The target is a diguanylate cyclase from Pseudomonadota, an enzyme that makes the bacterial messenger cyclic di-GMP. The site is a patch where beta strands and their neighboring loops meet flanking helices, and the binder is a nanobody.

The target sequence, which may cover just one domain: MLMIDVDHFKTINDEDGHEAGDRALRGLAQTLGQTVRATDLAGRWGGEEFLVICPETGPGGALTLAETLRGRVEGADFGLPRRVTVSIGVASSHAGIALDALLRDADAALYRAKAAGRNRVATTRPSAEPAG

The starting nanobody: DVQLVESGGGLVQAGGSLGLSCAASGTIISGMAAGWYRQAPGKQREMVATSFLGRLTNYADSAKGRFTISRDNAKNTVYLQMNSLKPEDTAVYYCNYNGVVVRGGIYDYWGQGTQVTVSS

The two are predicted to dock like this:
């Protein structure tokens, strides 16, 4: 699961106008559609947040997808006065994890990406793994 | 064609309740993200509640504990139950269904809106 948030979205709206914010969201959605697979499920979770569920993708593949998306957004020209970036939290399921817990893990990972300086992907460590 | 029809809006006293519904035709909505948004006069449209896969829900802080989003996939309909209504909930309420299509497209369907007015 990927939880995706547009970095500094309030600033885009406040300084560049709400049409600019809408263009950023449309550009993100278009980039996301160019990046996900047909088996992936993606949609809006909130005003500036998107959620992606990857039922046929393992933890390594989910991380690769997230980094590909982040890089494509960073390199894209949305026709805006400022560069648009995203922060992405990645959580992967393990045996017995409920969908709500996966969401909480992805949200916690997203918070870590933002706290680490934004424009990056962060993960939550699997709970059962020894060091390795 | 996809059509979304909101219903259930109206005038209600503060502290009252309203149930909104949004019936979709022309597509199956069970695999899409669904949501309710609202726009008060002179304000930006804001998220009120979203539902992903019919199992994950998100609420704006202003709606938490008072509003409940739900789905009936058999009726192809999404609902918003609004309790403990306040005058600041007065707005046009819009339903939305969306999903991302491979190759950069999106499905992003909006209803026409239903007016909710909460009198003091």
């Amino acid at each position: 699961m990927l939880m995706i948030d547009v970095d500094h979205f309030k600033t885009i709206n406040d300084e560049d106008g709400h049409e600019a914010g809408d263009r950023a969201l449309r550009g993100l959605a278009q980039t996301l559609g160019q990046t996900v697979r047909a088996t992936d499920l993606a949609g809006r979770w909130g005003g500036e947040e998107f959620l992606v569920i990857c039922p046929e993708t393992g933890p390594g593949g989910a991380l690769t997808l997230a980094e590909t998306l982040r890089g494509r957004v960073e390199g894209a020209d949305f026709g805006l006065p400022r560069r648009v970036t995203v922060s992405i939290g990645v959580a992967s399921s393990h045996a017995g994890i409920a969908l709500d817990a996966l969401l909480r893990d992805a949200d916690a990972a997203l918070y870590r990406a933002k706290a680490a300086g934004r424009n990056r992907v962060a993960t939550t460590r699997p709970s059962a793994e020894p060091a390795g | 064609d996809v059509q979304l029809v909101e219903s259930g809006g109206g005038l209600v006293q503060a502290g009252g309740s309203l149930g909104l519904s949004c019936a979709a035709s022309g597509t199956i909505i069970s695999g899409m993200a669904a949501g309710w948004y609202r726009q008060a006069p002179g304000k930006q449209r804001e998220m009120v509640a979203t539902s992903f896969l019919g199992r994950l829900t998100n609420y704006a802080d202003s709606a938490k504990g008072r509003f409940t989003i739900s789905r009936d996939n058999a009726k192809n309909t999404v609902y918003l139950q609004m309790n403990s209504l306040k005058p600041e909930d007065t707005a046009v309420y819009y339903c939305n269904y969306n999903g991302v299509v491979v190759r950069g497209g999106i499905y992003d369907y909006w209803g026409q809106g239903t007016q909710v007015t909460v009198s003091s």

All structures and binding changes here come from computer predictions of the interface, not from measurements. Each mutant is built on the best design so far, the incumbent, and compared with it. Numbering runs sequentially along each chain rather than following an antibody scheme, and mutations are always in the nanobody.

## Mutant 1: V101L

V101L, in CDR3, ranks about the same as the starting design, which remains the incumbent. The valine only grazes target G33, and the leucine finds no lasting partner, so the extra carbon appears to have little to do.

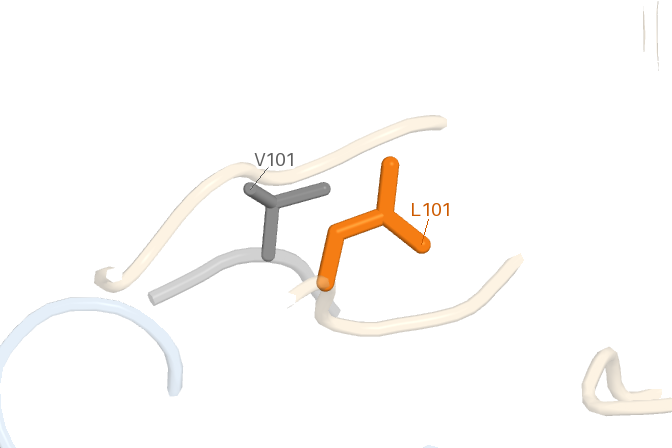
V101L, with the old side chain in gray and the new in orange; target residues, blue in the close-ups, are too distant to appear here. These views use one predicted model apiece and draw its polar contacts as dashes; the description keeps to bonds found in a majority of the models.

## Mutant 2: F52M, G99I and R103N

Together, F52M, G99I and R103N are predicted to improve binding, and all three carry forward. In CDR2, methionine keeps the phenylalanine's contacts with target L41, W45 and L51 but gives up A42, G43 and I53. In CDR3, I99 only brushes the target, while N103 retains the backbone hydrogen bond to target G33.

Nearby, binder V100 gains target F50, and binder V102 shifts from target A38 to V36. A flexible methionine may suit this hydrophobic patch, but no single mutation can take the credit.

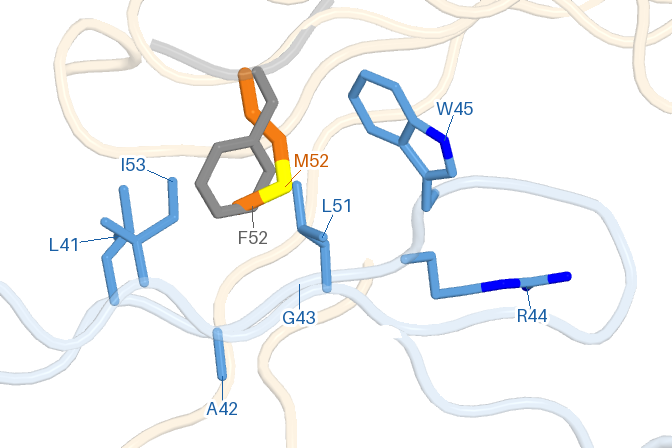
F52M among target L41, W45, L51, I53 and their neighbors.

## Mutant 3: M52W

The M52W mutant is predicted to bind more weakly, so methionine stays. Tryptophan reaches the same target residues as the original phenylalanine, recovering A42, G43 and I53, but binder A33 loses its contact with target G43. The bulky ring may gain its reach at a neighbor's expense.

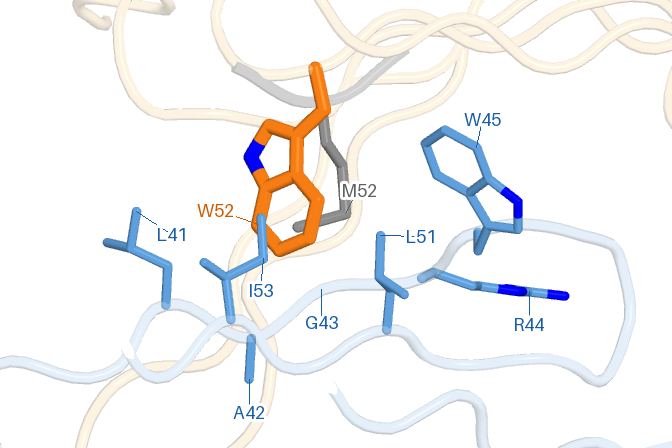
M52W beside target residues L41 through W45, L51 and I53.

## Mutant 4: A33V

A33V, in CDR1, ranks better and joins the incumbent. Both side chains rest on target G43. Glycine leaves the strand's backbone exposed, and valine's additional carbons plausibly fill the space above it more snugly. Meanwhile, binder M52 trades target L51 for I53, and binder R55 eases away from target L99.

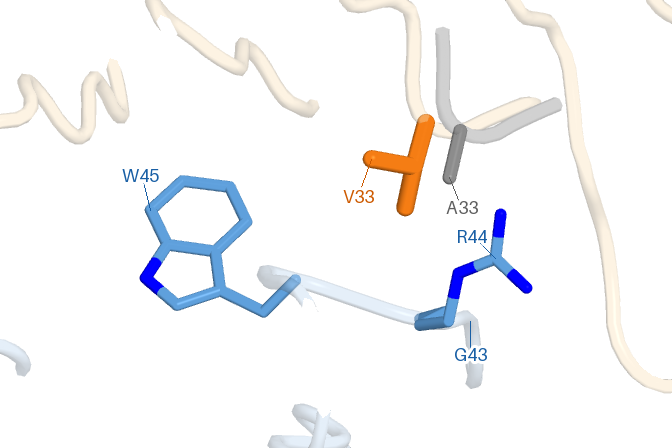
A33V facing target G43, R44 and W45.

## Mutant 5: I106L

With I106L in CDR3, the nanobody is predicted to bind more tightly, making this the new incumbent. Isoleucine sits against target A29, whereas leucine lightly skims target R26, A29, R44 and F50. Binder V100 picks up target A29, and binder D108 loses a salt bridge to target R44. Moving the side chain's branch outward may let the loop settle better, though the contacts offer no clear explanation.

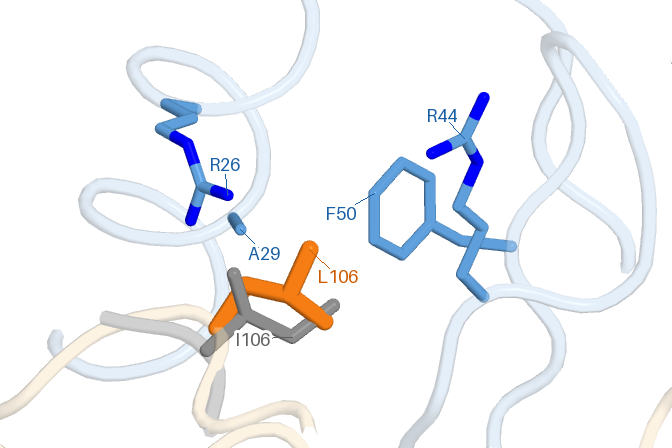
I106L with target R26, A29, R44 and F50.

## Mutant 6: L53R

L53R is predicted to impair binding and is dropped. This CDR2 leucine lies against target I53, and arginine touches target L41 as well. Both partners are hydrophobic, so the cost of placing a charge beside them may outweigh the added contact.

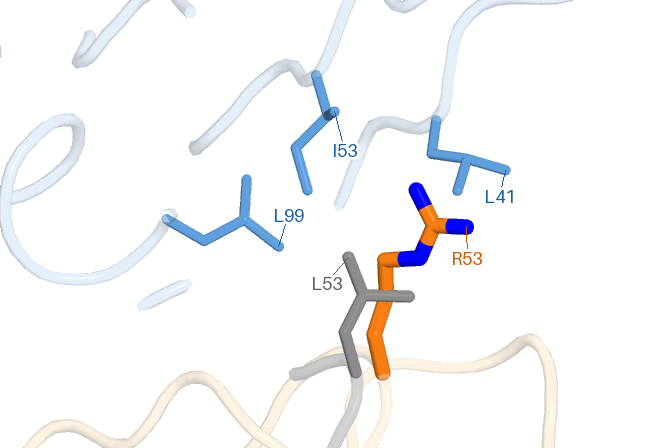
L53R near target L41, I53 and L99.

## Mutant 7: V100L

V100L ranks worse, leaving valine in this CDR3 position. Leucine preserves the backbone hydrogen bond to target A42 and the packing against target A29, L32 and A42. It exchanges target F50 for G33, however, and binder L106 takes up F50 instead. The compact valine seems a better match for this recess between helix and strand.

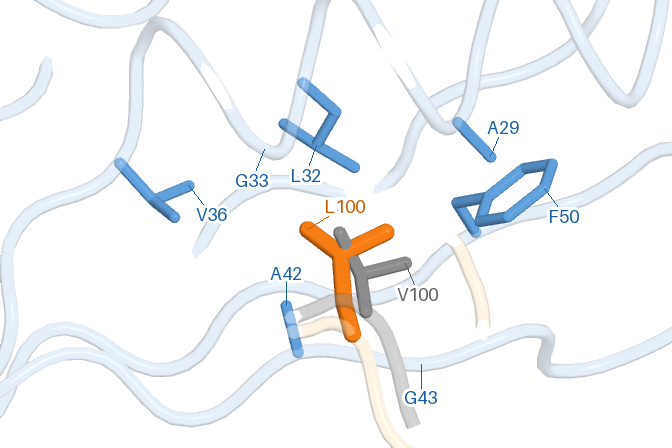
V100L amid target residues including A29, L32, G33, A42 and F50.

## Mutant 8: T50W, T57E and N98Q

The combination of T50W, T57E and N98Q ranks far worse, and none is kept. In CDR2, W50 still hydrogen-bonds to the backbone of target W45 and adds contact with target G46, while E57 loses threonine's faint touch on target L103. In CDR3, Q98 keeps the bond to target R44's backbone and also reaches target G43.

Binder N58, though, loses its hydrogen bond to target W45. Larger side chains may disturb a closely spaced polar network, but their individual effects cannot be separated.

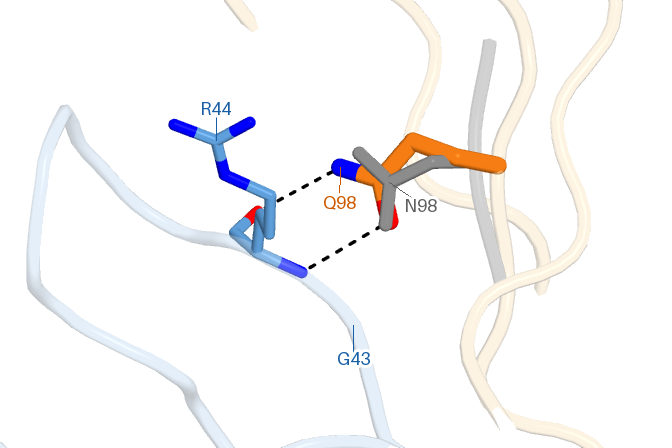
N98Q next to target G43 and R44.

## Mutant 9: L56T

Weaker binding is predicted for L56T, so the incumbent stands. The CDR2 leucine spans target W45, L99 and L103, while threonine reaches only the first two. Shorter and more polar, it probably covers this oily surface less well.

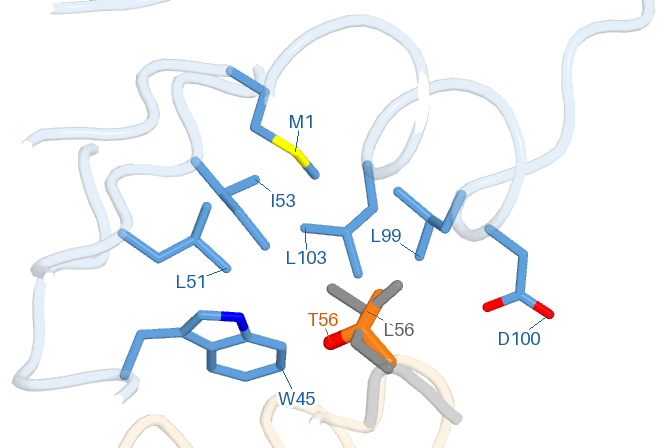
L56T with target W45, L99, L103 and surrounding residues.

## Mutant 10: G105V

G105V, in CDR3, ranks worse and is set aside. Glycine just meets target A29 and Q30, and valine makes no stable contact. Binder N98 gains target G43 and binder V102 gains target V36 and R37, without making up the difference. The loop may need a backbone shape that comes more easily to glycine.

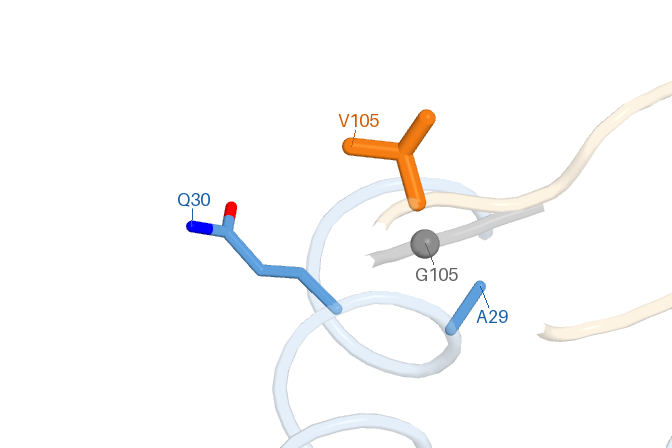
G105V alongside target A29 and Q30.

## Mutant 11: L106V

L106V is predicted to impair binding, and leucine stays. Valine presses on target A29 and Q30 in place of leucine's light, scattered contacts. Binder V102 and G104 gain interactions, but binder V100 loses target F50. That loss also accompanies V100L, hinting that this particular contact matters.

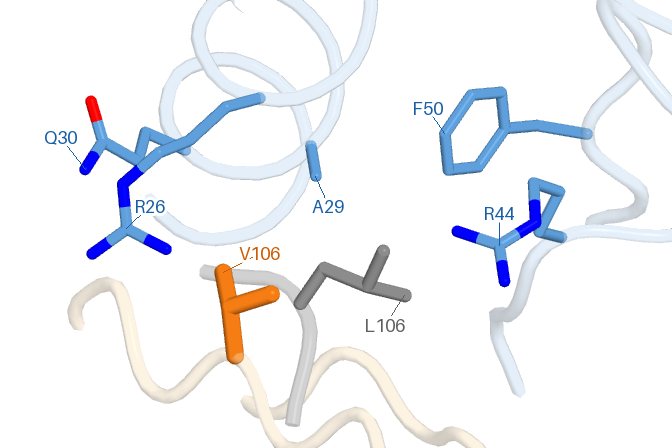
L106V among target R26, A29, Q30, R44 and F50.

## Mutant 12: G31S, L53F and L106P

A mutant carrying G31S, L53F and L106P, one in each CDR, is predicted to bind more weakly and is discarded. Binder S31 and F53 both settle against target L41, binder P106 rests on target A29, and binder V102 gains the target loop from V36 to A38. These added contacts do not explain the result. Proline could strain CDR3, but it is not tested alone.

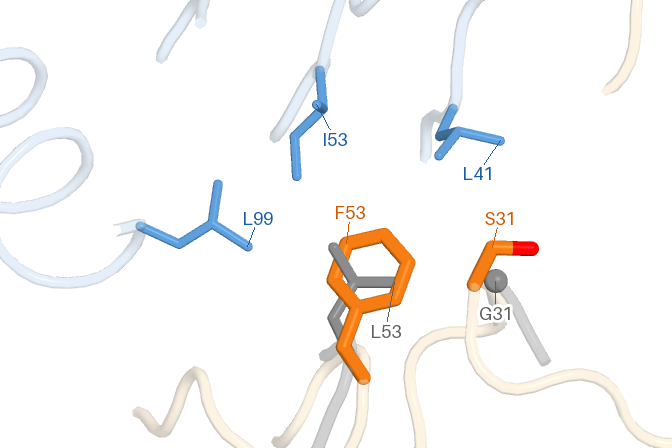
L53F and G31S near target L41, I53 and L99.

## Mutant 13: L56I

L56I ranks worse, so the incumbent keeps its leucine. Like threonine, isoleucine holds target W45 and L99 but misses L103. The binder's framework also loses contacts, Q44 with target H18 and M47 with target G46. Since isoleucine is about as hydrophobic as leucine, shape is the likelier issue: both replacements branch right next to the backbone.

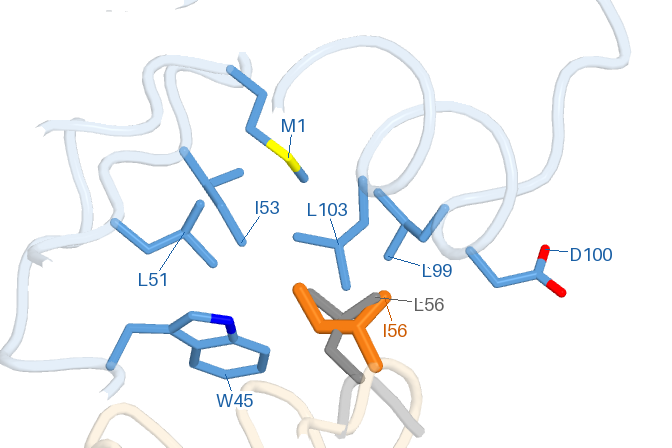
L56I with target residues including W45, L99 and L103.

## Mutant 14: N103G

Predicted binding is essentially unchanged by N103G, and asparagine is retained. The hydrogen bond from this CDR3 position to target G33 uses only backbone atoms, which fits its survival with arginine, asparagine and glycine. Glycine's backbone adds a bond to target Q34, and binder V102 gains target R37 and A38, with no evident net benefit.

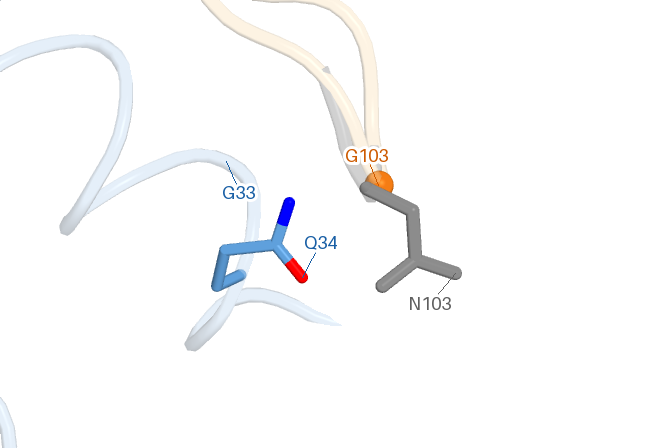
N103G beside target G33 and Q34.

## Mutant 15: N98I

The N98I mutant is predicted to bind far more weakly and goes no further. Isoleucine still lies against target R44, but its side chain cannot make asparagine's hydrogen bond to that residue's backbone. This single mutation points to the bond as an important one, perhaps because a backbone group is otherwise covered without a partner.

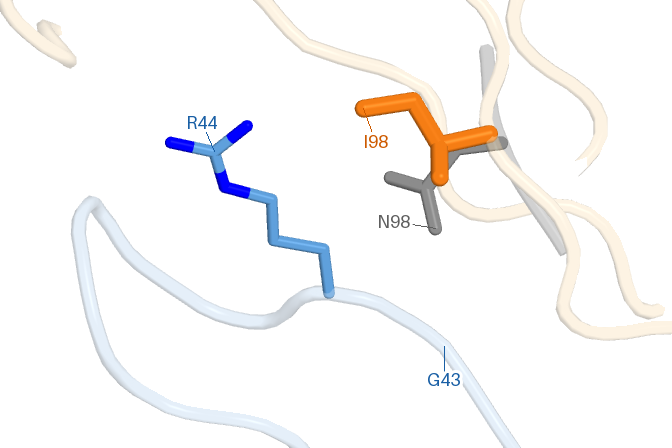
N98I opposite target G43 and R44.

## Mutant 16: N58L

N58L, in CDR2, ranks worse and is not kept. Leucine maintains contact with target W45 but forfeits the hydrogen bond to its backbone, and binder M47 parts from target G46. As at binder position 98, similar size seems a poor substitute for a polar group.

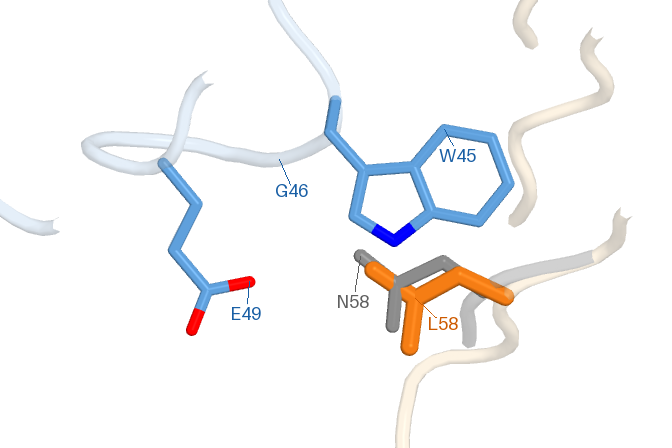
N58L with target W45, G46 and E49.

## Mutant 17: V33I, R55A and G105L

Combining V33I, R55A and G105L is predicted to impair binding greatly, so the incumbent holds. Binder I33 spreads beyond target G43 onto R44 and W45. Binder A55 loses a glancing contact with target L99, and binder L105 loses those with target A29 and Q30. Crowding at position 33 is possible, and replacing glycine 105 is unfavorable in G105V too, but the blame cannot be apportioned.

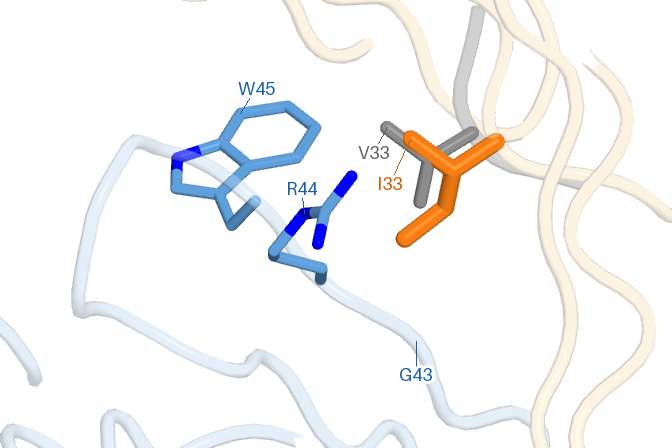
V33I against target G43, R44 and W45.

## Mutant 18: V33Q, N98D and G105S

With V33Q, N98D and G105S, the design ranks far worse, and all three are dropped. The prediction cannot place this nanobody reliably, so there are no new contacts to interpret. In the incumbent, these positions cover target G43, hydrogen-bond to target R44 and brush target A29 and Q30. Disturbing any of those roles could contribute.

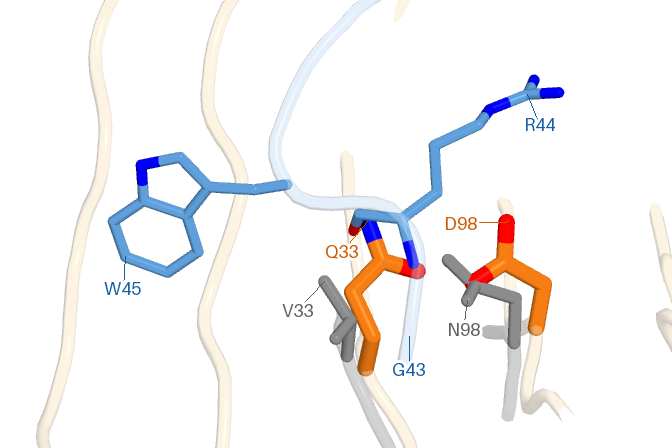
N98D and V33Q, shown with target G43, R44 and W45.

## The final design

The best design is mutant 5, which carries A33V, F52M, G99I, R103N and I106L. It ranks far better than the start and has a confidently predicted interface, including a salt bridge from binder D108 to target R26.

Its sequence: DVQLVESGGGLVQAGGSLGLSCAASGTIISGMVAGWYRQAPGKQREMVATSMLGRLTNYADSAKGRFTISRDNAKNTVYLQMNSLKPEDTAVYYCNYNIVVVNGGLYDYWGQGTQVTVSS

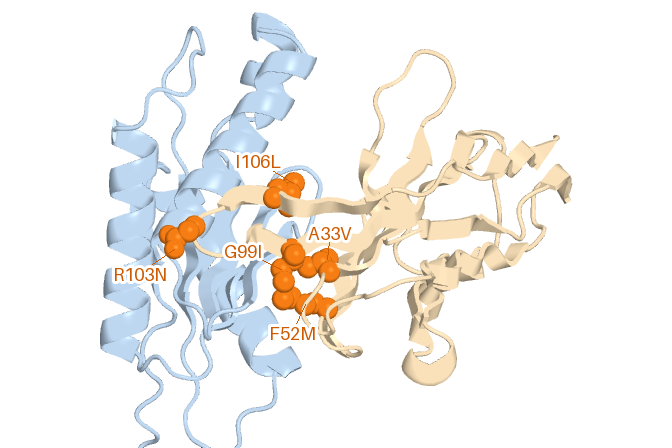
The whole final complex, with the target in pale blue, the nanobody in pale orange and side chains that differ from the start as orange spheres.

## What this target wants

The predictions favor a binder that satisfies the target's exposed backbone from A42 to W45. Binder V100 pairs backbone to backbone with target A42, binder N98 bonds to target R44, and binder T50 and N58 bond to target W45. Small polar side chains are favored at those last three positions, and hydrophobic replacements are costly at 58 and especially at 98.

Around that core, the predictions favor hydrophobic side chains of the right shape. In the binder, that means valine at 33 over target G43, methionine rather than tryptophan at 52, leucine rather than arginine at 53, leucine at 56 reaching target L103, and valine at 100 reaching target F50. At binder position 106, leucine outranks both isoleucine and valine.

Glycine is favored at binder position 105, while 101 and 103 tolerate the changes tried. Avoid adding bulk merely to touch more of the target, since several mutants that extend their contacts are predicted to bind more weakly.